Q: The target is an antitoxin Xre/MbcA/ParS-like toxin-binding domain-containing protein from Azospirillum: MGDEMTPDEFLPPDARARFDRIRATAREVFGDDYKARYFLVRPHPQLESRRPMALLLTEGDEGVRRVQDILRSHRTAAKG

The starting binder is a nanobody: EVQLLESGGGEVQPGGSLRLSCAASGFTFSDAVMSWYRQAPGKQREWVSIIVSDGTTGYAESVKGRFTISRDNAKNTLYLQMSSLRAEDTAVYYCARSDIERWTLSGSPSPVYWGQGTLVTVKP

How does it sit?

A: Numbering each chain sequentially, CDR2 lies against target R50, R51, A54 and L57. In CDR3, E101 forms a salt bridge with target R51, while I100, W103, T104 and L105 cover a largely hydrophobic patch. Framework Y37 and W114 meet target F10. All structures and binding changes here come from computational prediction, not laboratory measurement.

Q: What happens in the first trial, with binder mutations E101→L, W103→L and S110→A?

A: They are predicted to weaken binding, so the start remains the running best. Originally E101 pairs with target R51, W103 rests on target R16 and F19, and S110 has no steady partner. The variant cannot be placed reliably, and no single mutation can be blamed.

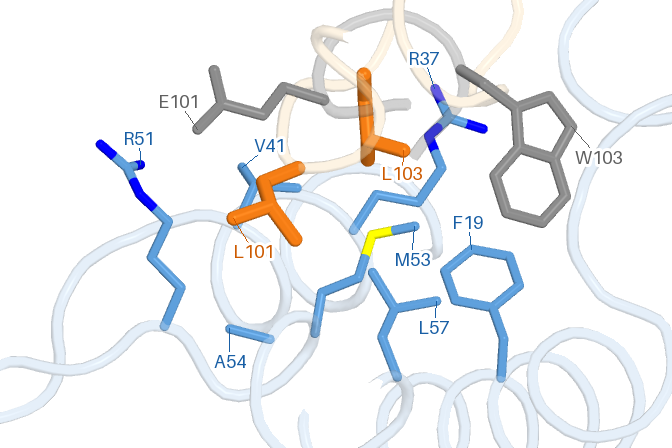
E101→L and W103→L near target F19, R51 and M53, with old side chains gray, new ones orange and target residues blue. These views use one predicted model apiece and draw its polar contacts as dashes; the discussion ignores those that don't recur across predictions.

Q: And E101→G alone?

A: It gives a poorer predicted binder, again with an uncertain position. Glycine has no side chain to reach target R51 or M53, and it may also loosen the loop.

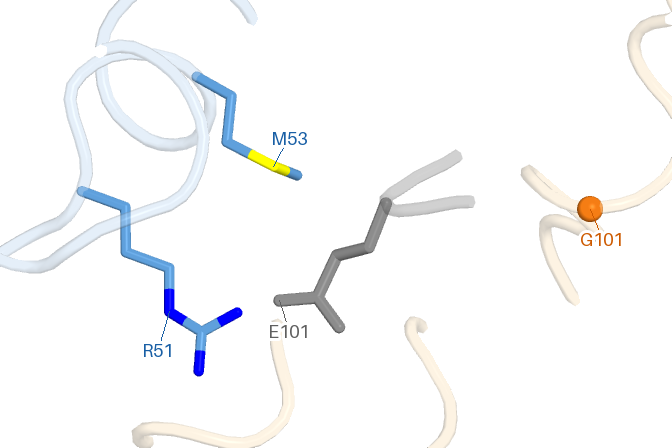
E101→G, laid onto the earlier design's pose, beside target R51 and M53.

Q: What about T56→Y, L105→Y and V112→T?

A: This is expected to be a weaker binder. In the start, T56 touches target R50 and A54, L105 meets target Y38 and V41, and V112 grazes target F10. The tyrosines may be too bulky, but the modelled placement is too uncertain to tell.

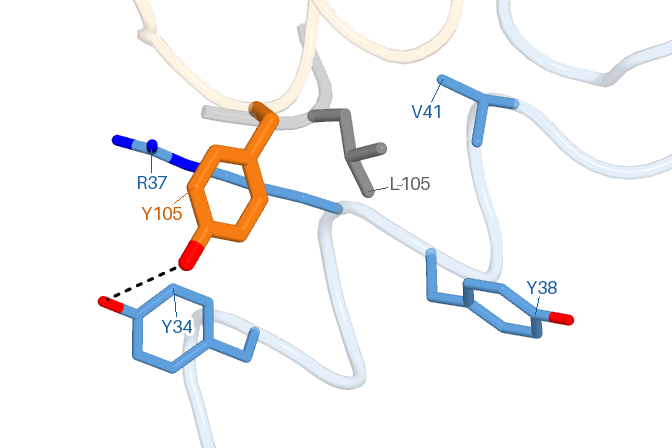
L105→Y beside target Y34, R37, Y38 and V41.

Q: How do T56→S, T104→I and S110→A fare?

A: They are predicted to strengthen binding greatly, and all three enter the running best. I104 keeps threonine's contacts with target L40 and V41, adding F19, M53 and a backbone hydrogen bond to R37. S56 hydrogen-bonds to target R50, and A110 brushes target M5 and P7. Binder D54 loses its salt bridge and L105 its backbone bond. Isoleucine plausibly suits the hydrophobic patch better than polar threonine, though this trial cannot divide the credit.

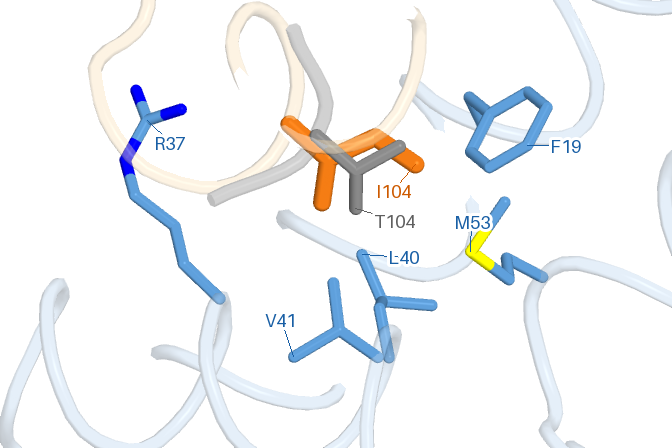
T104→I among target F19, R37, L40, V41 and M53.

Q: What does V33→P do in CDR1?

A: Predicted binding is about the same, so it is not kept. Valine's contact with target F10 disappears, suggesting it contributes little.

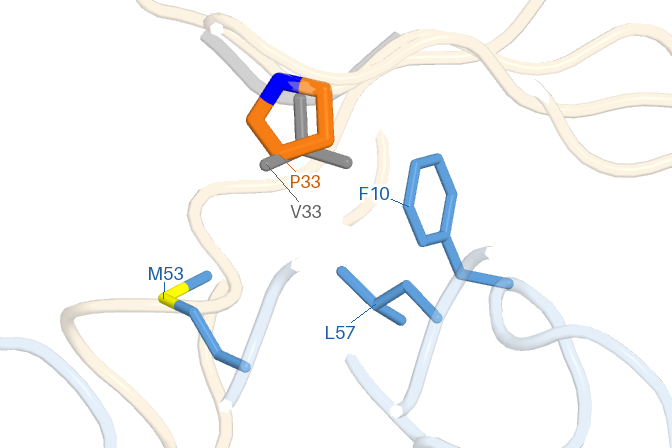
V33→P near target F10, M53 and L57.

Q: And S106→D in CDR3?

A: The result is a comparable predicted binder, and serine stays. Both residues only skim target R37, and the added negative charge forms no salt bridge.

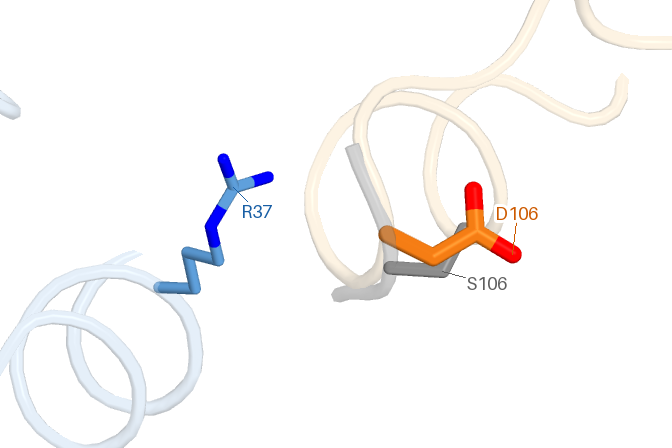
S106→D beside target R37.

Q: What about S35→L, E101→L and P111→N?

A: Together they leave expected binding much as it is, and are set aside. L101 trades the salt bridge with target R51 for packing against V41 and M53. Binder positions 35 and 111 ease away from target F10 and E4 respectively, while binder R102 gains a salt bridge to E4. The gains may offset the losses.

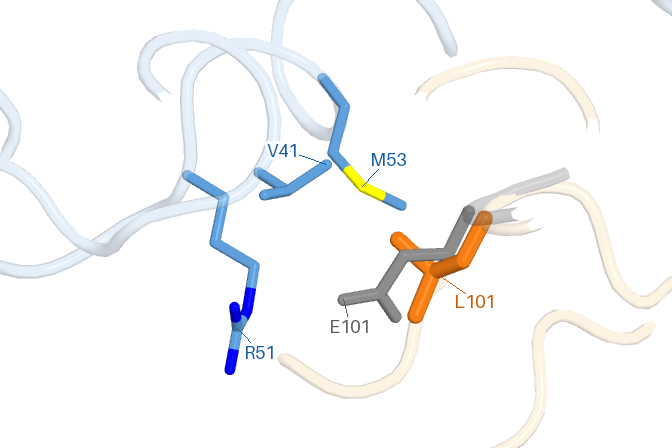
E101→L beside target V41, R51 and M53.

Q: How does Y113→K fare?

A: It makes no appreciable predicted difference and is dropped. Lysine gives up tyrosine's contact with target M1, which seems dispensable.

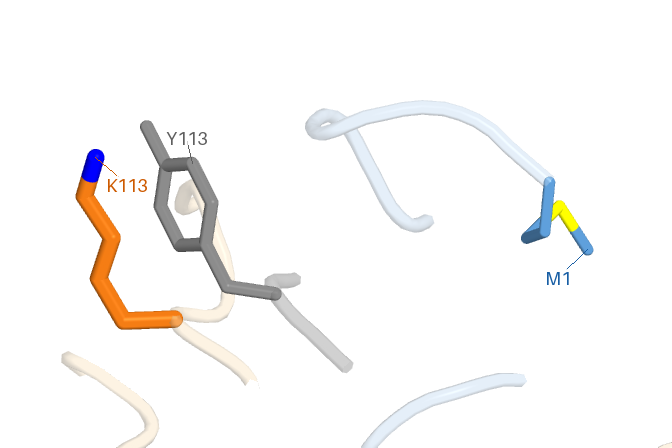
Y113→K near target M1.

Q: And D54→W, W103→F and V112→F?

A: This variant is expected to be a far weaker binder. W54 lies against target R51, where aspartate sat loosely. F103 keeps target P7 and gains F10, but loses tryptophan's L11 and F19. F112 adds a backbone bond to target D3, while binder S56 loses its bond to target R50. The smaller ring at 103 or the bulk at 54 could be responsible.

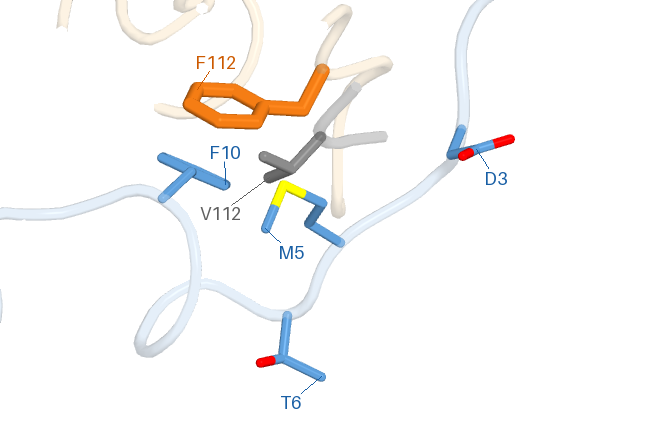
V112→F beside target D3, M5, T6 and F10.

Q: What does I100→V do?

A: Predicted binding holds level, and isoleucine stays. Valine retains target F10 and L11 and also touches M53, so a slightly smaller hydrophobic residue seems sufficient.

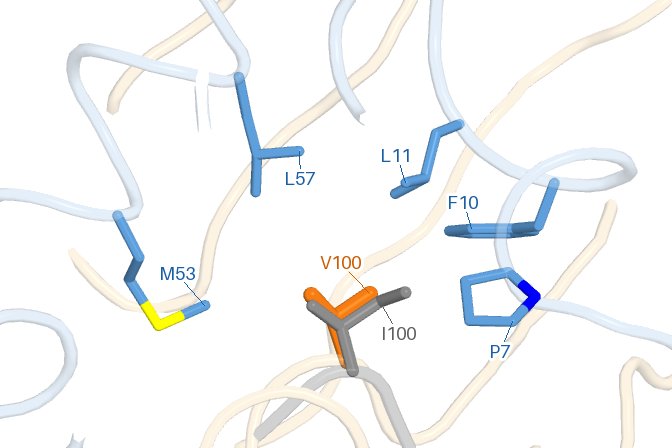
I100→V among target F10, L11, M53 and L57.

Q: And A110→G?

A: It yields a better predicted binder and becomes the running best. Alanine only brushes target M5 and P7, and glycine E4 and M5. Elsewhere, binder I100, I104 and P109 gain contacts with target M53, R37 and F10 respectively. Glycine's backbone freedom may let CDR3 settle closer.

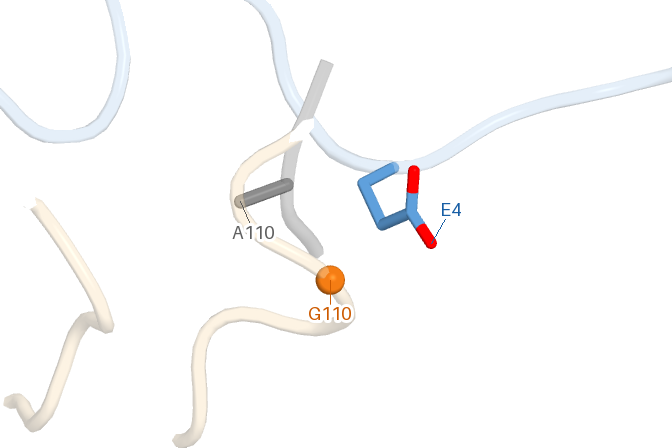
A110→G near target E4.

Q: What about E101→D?

A: The mutation is predicted to weaken binding. Aspartate keeps the salt bridge with target R51 and the M53 contact, but loses V41. Since glycine also does poorly, and leucine reaches V41 in one tolerated combination, length may matter more than charge alone.

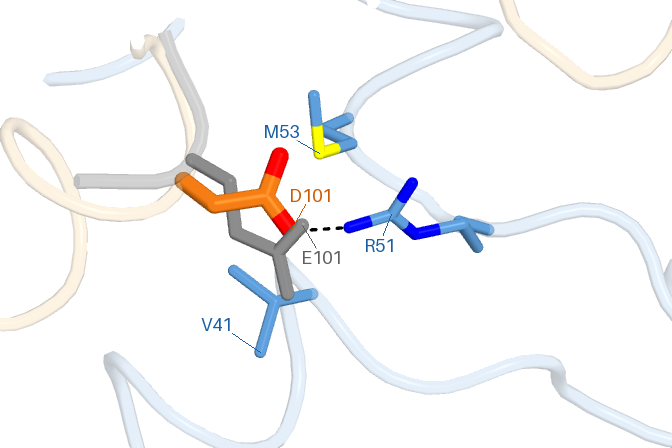
E101→D beside target V41, R51 and M53.

Q: How does L105→F fare?

A: A weaker binder is expected. Phenylalanine keeps leucine's contacts with target R37 and V41, adding Y34, Y38 and a backbone bond to R37. These contacts do not explain the decline.

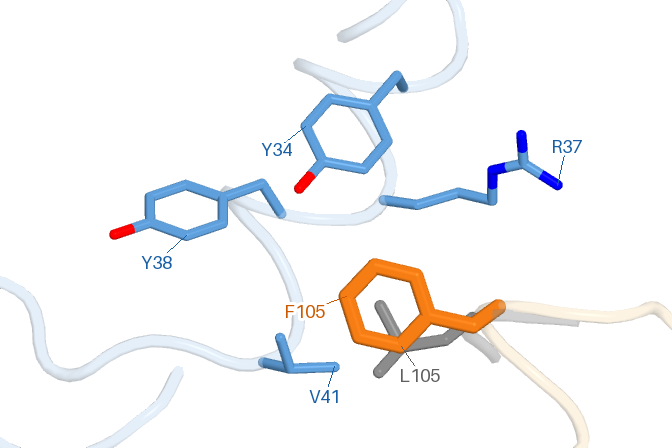
L105→F among target Y34, R37, Y38 and V41.

Q: And S98→P, at the base of CDR3?

A: It is predicted to strengthen binding and joins the running best. Both residues rest against target F10, and binder Y113 now touches target M1. With so little contact change, proline may help by stiffening the loop in a suitable shape.

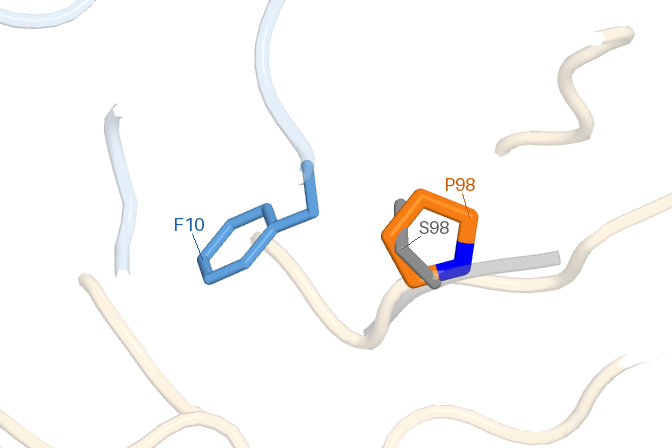
S98→P beside target F10.

Q: What about V33→F, P98→N and S106→W?

A: They make a much poorer predicted binder. F33 presses on target M53 and L57, which valine only grazes. N98 still meets target F10, and W106 loses serine's light touch on target R37. Binder W47, I50 and V52 lose target P13, P12 and L57 respectively, so added bulk or the missing proline may shift the fit.

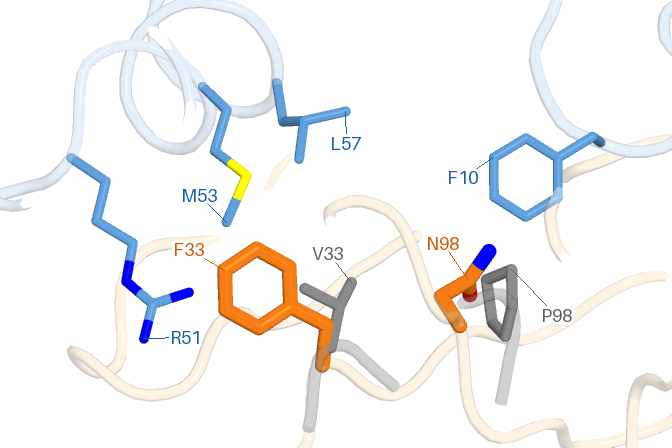
V33→F and P98→N near target F10, R51, M53 and L57.

Q: What does T57→I do in CDR2?

A: Expected binding hardly moves, and threonine stays. Either residue sits at the fringe of target T58, probably too far out to matter.

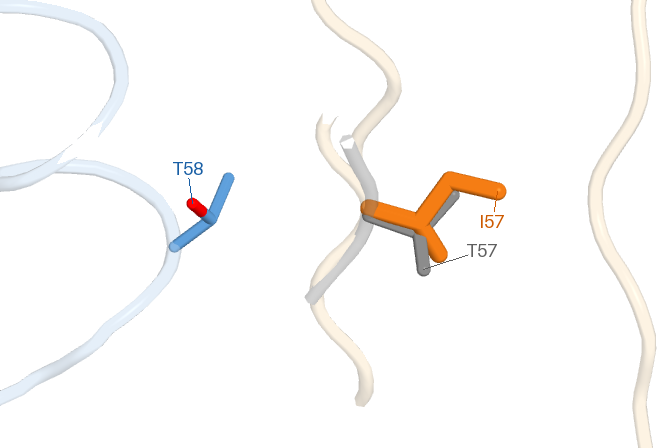
T57→I beside target T58.

Q: And I104→L?

A: It is predicted to weaken binding. Leucine still meets target F19, L40, V41 and M53, but loses both the packing and the backbone bond with R37. Binder L105 also loses that arginine. Side-chain shape therefore seems to count alongside hydrophobicity.

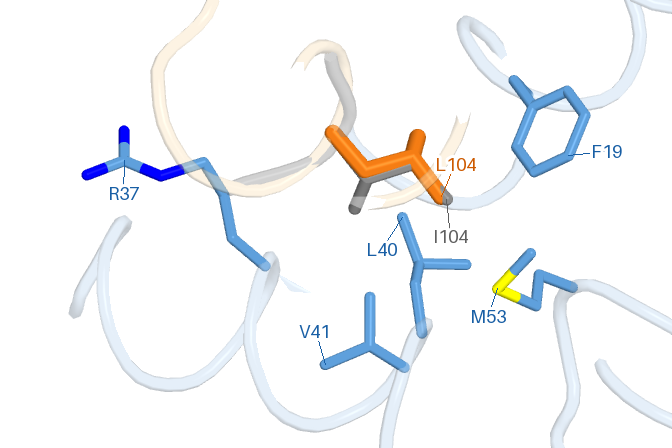
I104→L among target F19, R37, L40, V41 and M53.

Q: How does V52→T fare in CDR2?

A: It is a similar predicted binder and is not adopted. Threonine, close to valine in shape, keeps target A54 but loses L57, apparently at little cost.

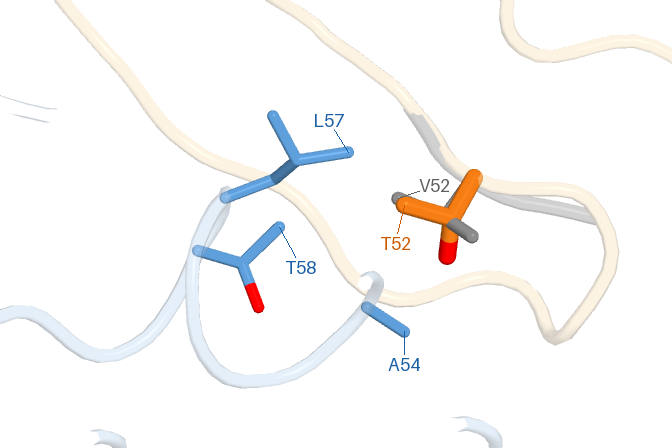
V52→T near target A54, L57 and T58.

Q: And V112→M?

A: Predicted binding is essentially unchanged, so valine stays. Methionine keeps target M5 and adds F10 but loses the backbone bond to D3, perhaps an even exchange.

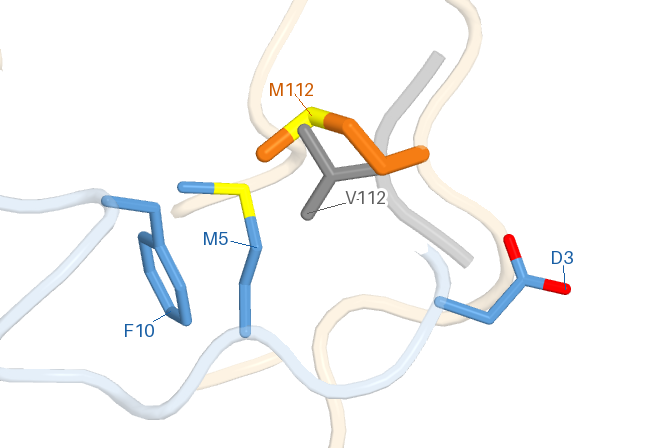
V112→M beside target D3, M5 and F10.

Q: Which design is best overall?

A: The one carrying T56→S, S98→P, T104→I and S110→G, which is expected to be a far stronger binder than the start: EVQLLESGGGEVQPGGSLRLSCAASGFTFSDAVMSWYRQAPGKQREWVSIIVSDGSTGYAESVKGRFTISRDNAKNTLYLQMSSLRAEDTAVYYCARPDIERWILSGSPGPVYWGQGTLVTVKP

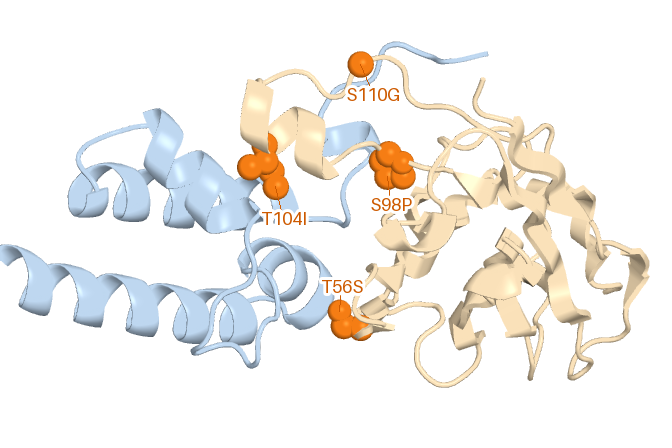
The final complex, with the target pale blue, the binder pale orange and side chains that differ from the start as orange spheres.

Q: What does this target want from a binder?

A: The predictions favor a closely fitted, hydrophobic CDR3. That means isoleucine at 104 against target F19, L40, V41 and M53, tryptophan at 103 across target P7, F10, L11 and F19, isoleucine or valine at 100, and leucine at 105. Position 101 appears to need enough length to reach target V41, and glutamate also pairs with target R51. Proline at 98 and glycine at 110 are favored, probably for loop shape.

Around that core, binder Y37 holds target F10, binder I50 and V52 cover target L57, and the small polar D54 and S56 engage target R50. The predictions argue against shortening 101, leucine at 104 and aromatic rings at 105. Bulky residues at 33, 54 or 56 and smaller ones at 103 also look unfavorable, though that evidence comes only from combined mutations.